# Side-chain replacements in a minibinder against a DUF1367 family protein

The target, a DUF1367 family protein from Sphingomonadales: MSKIAPHHFVKTAAGFIPKSNAAREFHAKTRLGATVELKARRPRNHQHHRKLFALLGLVADNNEQFSGPEDVLVAIKAATGHGRWLKLEGATREVFMPESIAFDAMSQDEFEPFYEQAVAAVRRWWLPVGNDELEEAINAFAA

The starting binder, 80 residues long: MSMLEAIDRFIEAVETDDFSSEEIIEEMLALAAEIEEEGDELSREAAAIIRLFAQNYGGNKEEVLSKFPNLRDRLERDLQ

Co-folded model of the target and the binder:
């Protein structure tokens, strides 16, 4: 399992201070006075991430129309408007191009509303159960 | 006329007419466009679901007749 550790920083009155080991190593290797370019975003809530994948699994398990969680995610993005419909030249149908939910493409501020919209769409179209019942199932599945 | 009535007309047309698979796709997309004209969030979501169905299942008559009544029922629940 190969992962690139995130460069996490914490905001203080003095500025952004390295918090993760990767961020501390970067800071230590950077010469005093050097100019760096940073691309920053808030880290995603890991609890929401696990709950999203649990939701996708629950929908896939209860709806034979989906081959797996990936197809569910595309359907959710279509229902919630997280992508765009393309009409290719000469085609009679539109093709849906989903937006990315990777750390590089979506901040926590964007991901959190997406998760709430995903739950609502699932309840409407694929798992028409009460909100408490769905949340209980998500939590049990994510455990 | 409501989107429920539009969906019911579509289902009846697919049941009774001798549509080709491509004609069913055309009717699905026309239905989605009609529903989307309402402009509210539920209508836009319903239109997206219908377009996604056309993309993934095409004009398969058996799938339409098995799945669209369920879609209609779920919409009816949200409208009440």
């Amino acid at each position: 399992m190969s992962k690139i550790a995130p460069h996490h920083f914490v905001k203080t009155a003095a500025g952004f201070i390295p918090k993760s080991n990767a961020a501390r190593e970067f800071h230590a290797k950077t010469r005093l006075g050097a100019t760096v370019e940073l691309k920053a975003r808030r880290p995603r809530n890991h609890q929401h991430h696990r709950k999203l994948f649990a939701l996708l699994g629950l929908v896939a398990d209860n709806n034979e129309q989906f081959s797996g969680p990936e197809d569910v995610l595309v359907a959710i993005k279509a229902a919630t408007g997280h992508g765009r419909w393309l009409k290719l030249e000469g085609a009679t149908r539109e093709v849906f191009m989903p937006e990315s939910i990777a750390f590089d493409a979506m901040s926590q501020d964007e991901f959190e509303p997406f998760y709430e919209q995903a739950v609502a769409a699932v309840r409407r179209w694929w798992l028409p159960v009460g909100n408490d019942e769905l949340e209980e199932a998500i939590n049990a599945f994510a455990a | 006329m409501s989107m429920l009535e539009a969906i019911d007309r579509f289902i009846e047309a697919v049941e009774t007419d001798d549509f080709s698979s491509e004609e069913i796709i055309e009717e699905m997309l026309a239905l989605a466009a009609e529903i989307e004209e309402e402009g509210d969030e539920l209508s836009r979501e319903a239109a997206a679901i219908i377009r996604l169905f056309a993309q993934n299942y095409g004009g398969n008559k058996e799938e339409v007749l098995s799945k669209f009544p369920n879609l209609r029922d779920r919409l009816e629940r949200d409208l009440q």

The site has a helical side, including target Ala75, Arg124, Trp125 and Trp126, and a strand-and-loop side, including target Trp85 and the stretch from Arg93 to Phe96. The binder's third helix spans both, while its second helix lies against target Arg93 and its fourth against target Arg124 and Trp125.

Nothing here was tested in an assay: the structures and all effects on binding are model predictions. Each trial makes one or more replacements in the best design so far, called the template, and is compared with it.

## 1. L75F

L75F ranks about level with the template and is not kept. Leu75, in the binder's fourth helix, only grazes target Trp125, whereas Phe packs against it. Binder Gln55 and Tyr57 also pick up contacts with target Val95 and Arg93, but the added contact brings no clear predicted benefit.

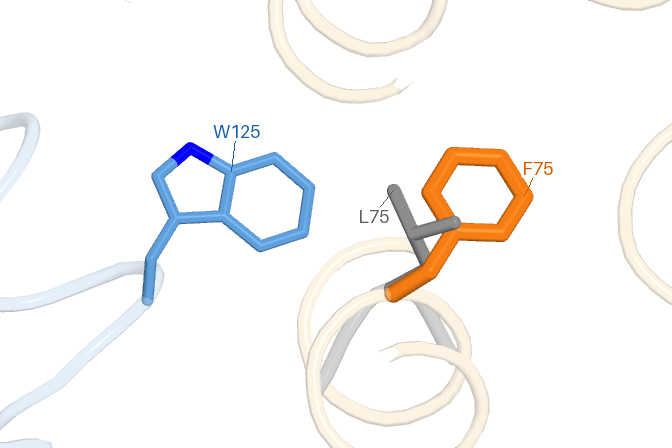
L75F beside target Trp125, with the old side chain in gray, the new one in orange and the target in blue. The close-ups each come from a single predicted structure, whose polar contacts are dashed; the description keeps to bonds found in a majority of the models.

## 2. D78E

With D78E, predicted affinity is essentially unchanged, so Asp stays. In the binder's fourth helix, either acid packs against target Arg124 and forms a salt bridge with it, and with Glu in place binder Leu71 also meets target Trp125. The long, flexible arginine can probably accommodate an extra methylene in its partner.

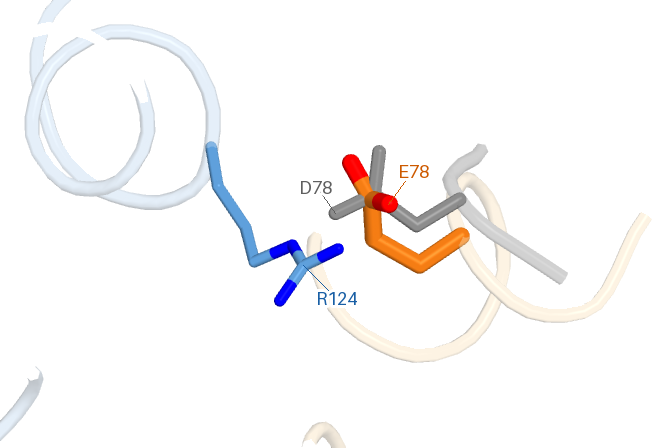
D78E next to target Arg124.

## 3. E45D/D78E

E45D/D78E gives a large predicted loss. Glu45, in the binder's third helix, forms a salt bridge with target Arg124 and both hydrogen-bonds to and packs against target Trp125. The variant has no reliable docked position. Since D78E alone was neutral, E45D is the likely cause: Asp keeps the charge but may be too short to serve both partners.

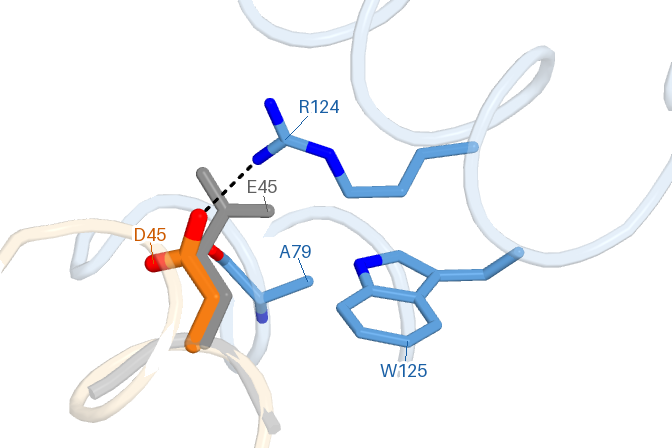
The E45D replacement with target Ala79, Arg124 and Trp125.

## 4. A48F/L52R

The pair A48F/L52R ranks far worse, and the model cannot place it with confidence. Both positions are in the binder's third helix, where Ala48 lightly brushes target Ala78, Ala79 and Trp85, and Leu52 packs against target Ala75 and Trp85. Phe could crowd this surface and Arg could bury a charge in it, but the two effects cannot be separated.

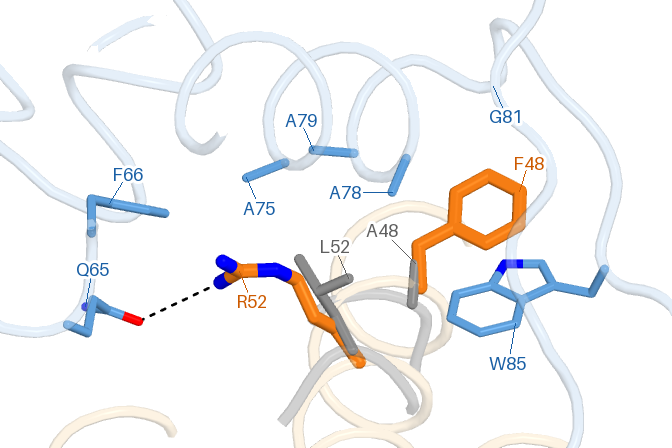
A48F/L52R among target residues including Ala75, Ala78, Ala79 and Trp85.

## 5. R74F

R74F is predicted to bind much more weakly. From the binder's fourth helix, Arg74 lies against target Trp125 and hydrogen-bonds to its backbone. A phenyl ring can pack but cannot make that bond, and it is far less flexible. Either difference might explain why the variant finds no convincing pose.

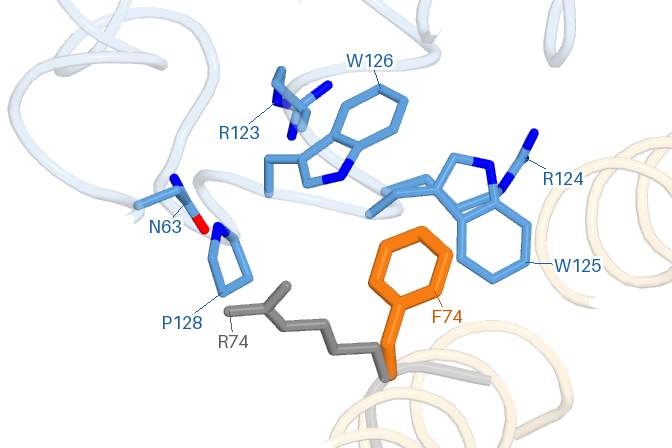
R74F laid onto the template's pose, near target Arg124, Trp125 and Trp126.

## 6. E45H

Predicted affinity is far lower with E45H, and the binding mode becomes uncertain. His lacks the negative charge that pairs binder Glu45 with target Arg124, and its ring is a different shape to fit against target Trp125. Together with the Asp variant, this suggests that the position needs both the charge and the reach of Glu.

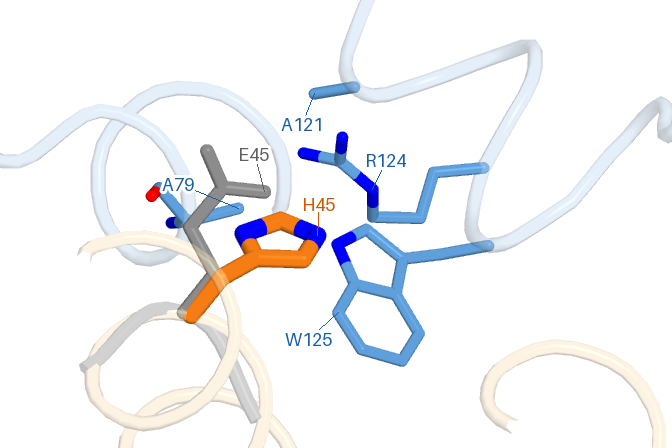
E45H placed on the template's pose, with target Ala79, Ala121, Arg124 and Trp125.

## 7. A46F

A46F scores below the template. Ala46, in the binder's third helix, sets its methyl group against target Trp125, while the Phe variant cannot be docked reliably. An aromatic partner for tryptophan is appealing in principle, but there may be room here for only a small side chain.

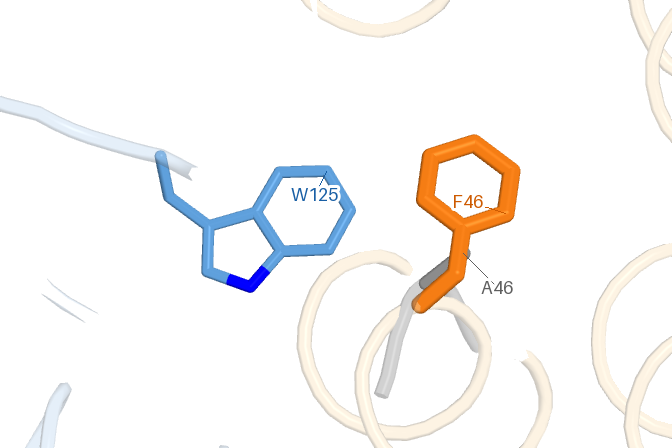
A46F alongside target Trp125.

## 8. A48G

A48G brings a large predicted gain and becomes the template. Like the Ala it replaces, Gly48 hardly touches the target, but its neighbors in the third helix do more: binder Glu45 and Ile49 now pack against target Ala79, and binder Leu52 reaches target Val74.

Glycine usually costs some helix stability. Here, removing the methyl group plausibly lets the two helices sit closer, which would also fit the poor showing of the variant carrying Phe48.

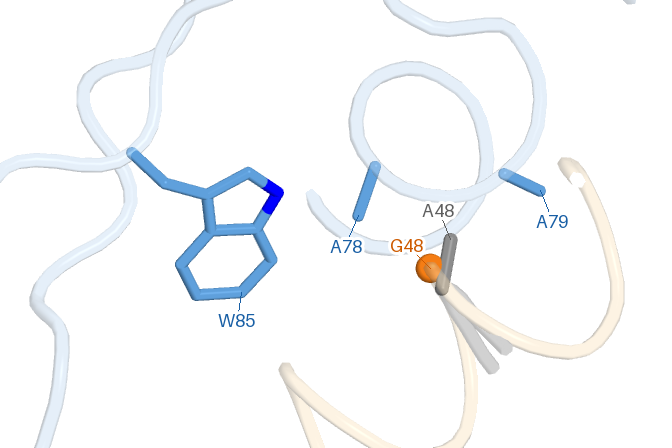
A48G facing target Ala78, Ala79 and Trp85.

## 9. L52D

For L52D the result is a large predicted loss, with no trustworthy pose. Binder Leu52 now fills a nonpolar patch formed by target Val74, Ala75, Ala78 and Trp85. Asp is shorter and would have to shed water from its charge to sit there. The earlier variant with Arg52 also fared badly, consistent with a need for a hydrophobic side chain.

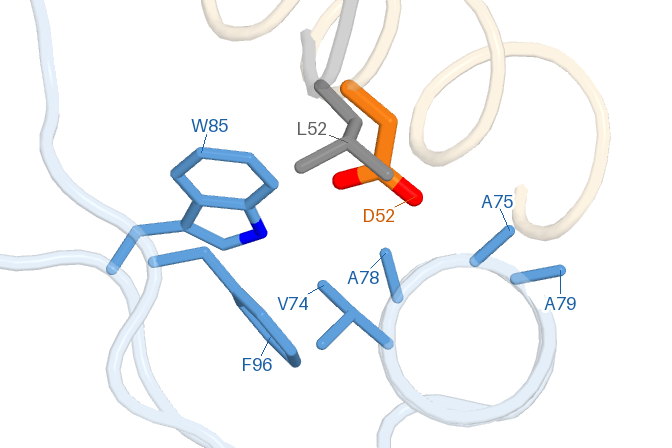
L52D overlaid on the template's pose, with target Val74, Ala75, Ala78 and Trp85.

## 10. K67F

K67F ranks worse than the template. Lys67, in the binder's fourth helix, makes only glancing contact with target Gln65, and Phe makes no lasting contact at all. Binder Leu42 also loses its packing on target Trp125, and binder Leu52 its packing on target Val74. The replacement may therefore shift how the binder sits while adding nothing locally.

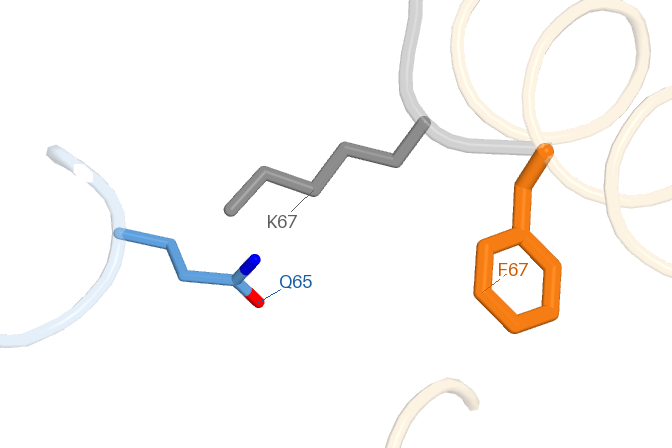
K67F near target Gln65.

## 11. R51F/L75F

R51F/L75F scores far below the template and has no dependable pose. Arg51, in the binder's third helix, packs against target Trp85 and forms a salt bridge with target Glu94, which Phe cannot do. Binder Leu75 packs on target Trp125 in this template. Suspicion falls on R51F because L75F was neutral before, although that comparison predates Gly48.

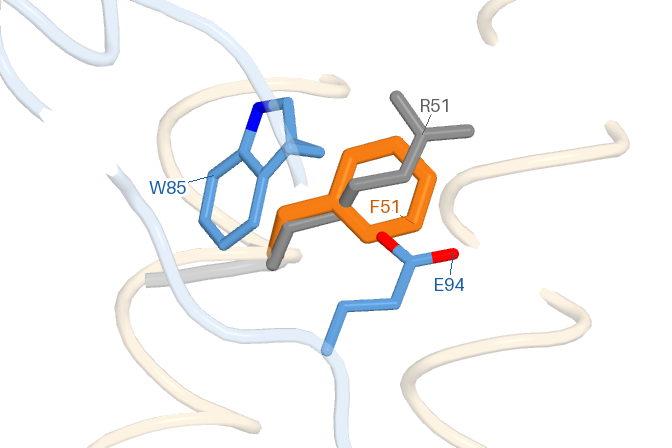
The R51F replacement laid onto the template's pose, beside target Trp85 and Glu94.

## 12. Q55E

Q55E is predicted to bind far more weakly, and its placement is uncertain. Gln55, in the binder's third helix, packs on target Val95 and hydrogen-bonds to the backbone of target Phe96, while its own backbone bonds to target Arg93. Glu has nearly the same shape but lacks the amide hydrogen-bond donor and brings a negative charge near target Glu94. Either could account for the loss.

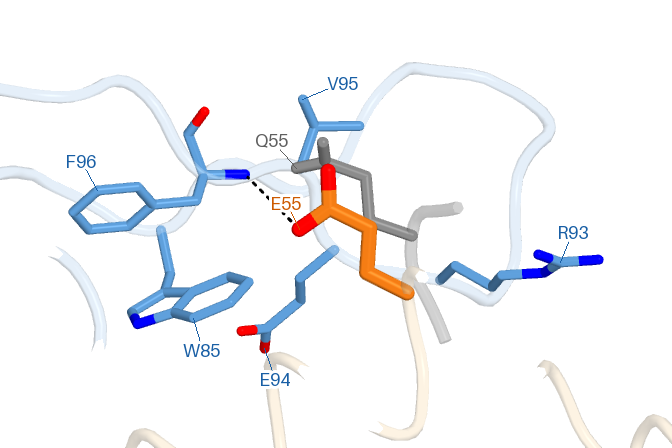
Q55E with target Trp85 and the stretch from Arg93 to Phe96.

## 13. L75I

Predicted affinity is higher with L75I, which joins Gly48 in the template. Both Leu and Ile at binder position 75 pack against target Trp125, so the contacts do not explain the gain. Since the larger Phe did not help earlier, shape may matter more than bulk.

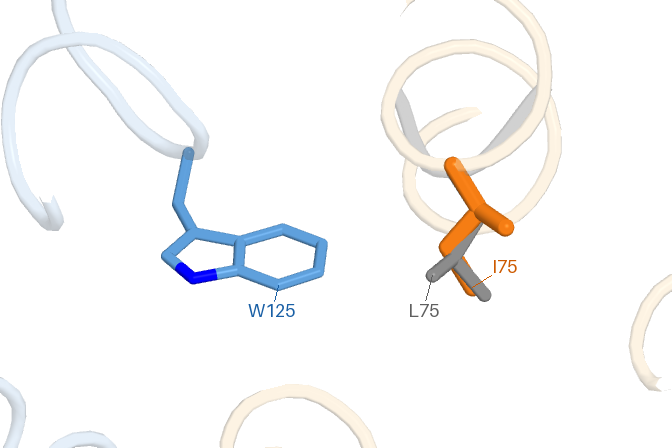
L75I against target Trp125.

## 14. I11M

I11M gives a predicted loss. Neither side chain at this position in the binder's first helix keeps contact with the target, yet the backbone hydrogen bond from binder Tyr57 to target Arg93 disappears. The effect is presumably indirect, perhaps through altered packing within the binder.

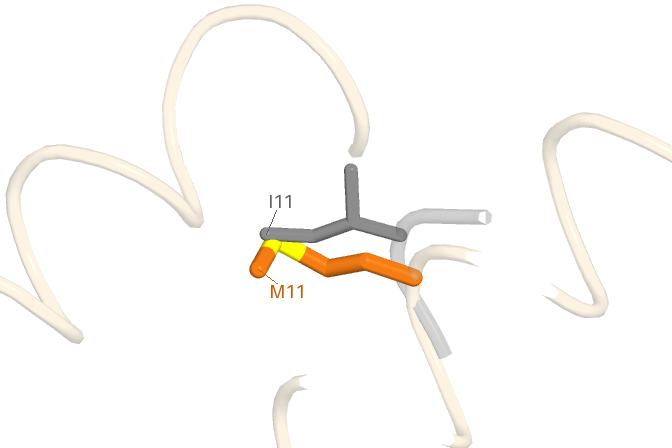
I11M, with no target residue close enough to be drawn.

## 15. L29Q/L42I

L29Q/L42I is predicted to bind more tightly, and both replacements enter the template. In the binder's second helix, Leu29 only skims target Thr92 and Arg93, whereas Gln hydrogen-bonds to the backbone of target Thr92 and Glu94 and packs against the latter. In the third helix, Ile42 packs on target Arg124 and Trp125 just as Leu did. Binder Glu26 and Gln55 also gain packing on target Thr92 and Val95, respectively.

An amide suits the exposed backbone of a loop, which makes Gln29 an attractive explanation, but neither replacement was tried alone.

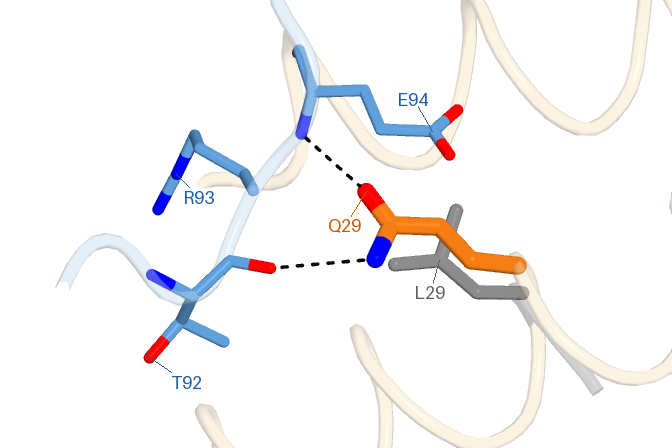
The L29Q replacement with target Thr92, Arg93 and Glu94.

## 16. E22N

E22N scores about the same as the template, so Glu remains. Both side chains pack against target Thr92 from the binder's second helix. This contact appears not to depend on a negative charge or on the extra length of Glu.

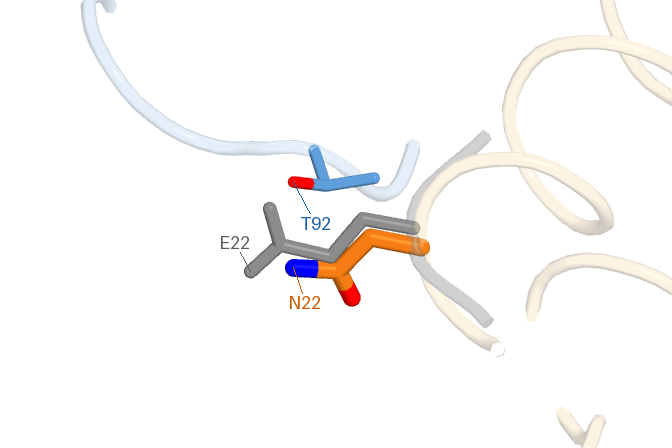
E22N beside target Thr92.

## 17. A46K

A46K ranks far worse, leaving the model without a credible pose. Where binder Ala46 fits against target Trp125, Lys introduces a long chain and a positive charge near target Arg124. Phe also scored lower here, so limited space is the simplest shared explanation, with charge a possible extra penalty.

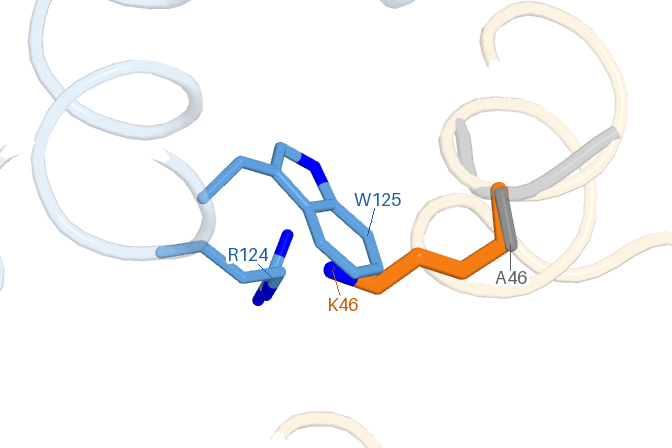
A46K set onto the template's pose, near target Arg124 and Trp125.

## The best design and what the target wants

The best design carries L29Q/L42I/A48G/L75I, ranks far better than the start, and has a confidently predicted interface.

Its sequence: MSMLEAIDRFIEAVETDDFSSEEIIEEMQALAAEIEEEGDEISREAAGIIRLFAQNYGGNKEEVLSKFPNLRDRIERDLQ

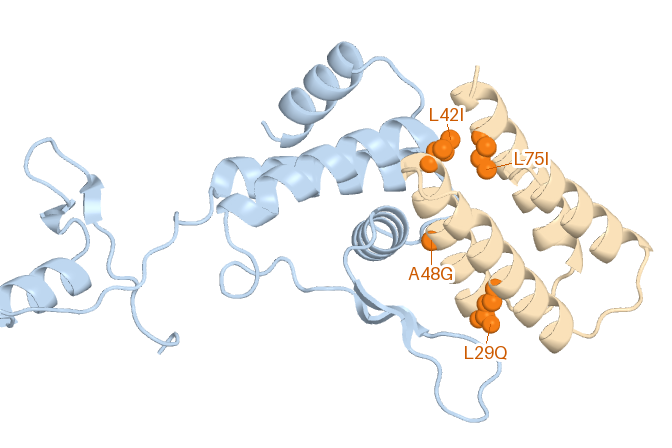
The whole final complex, with the target in pale blue, the binder in pale orange and the side chains that differ from the start as orange spheres.

Around target Trp125, the predictions favor close aliphatic packing from binder Ile42, Ala46, Ile49, Leu71 and Ile75, with Arg74 alongside and position 46 kept small. Target Arg124 is best met by acids: Glu at binder position 45, and either Asp or Glu at 78. Against the target helix running through Val74 to Ala79, they favor Gly at binder position 48 and a hydrophobic Leu at 52.

On the strand-and-loop side, the favored partners are polar. Binder Arg51 pairs with target Glu94 and lies on target Trp85, while the neutral amides of binder Gln55 and Gln29 bond to target backbone, though the value of Gln29 is known only together with Ile42.

The predictions argue against bulk at binder positions 46 and probably 48, charge at 52 or 55, and shortening or neutralizing Glu45. They also discourage adding aromatic rings simply because the site is rich in tryptophan, since no variant with a new Phe scored clearly above its template. The largest predicted gain comes from taking a side chain away, apparently so that its neighbors can fit more closely.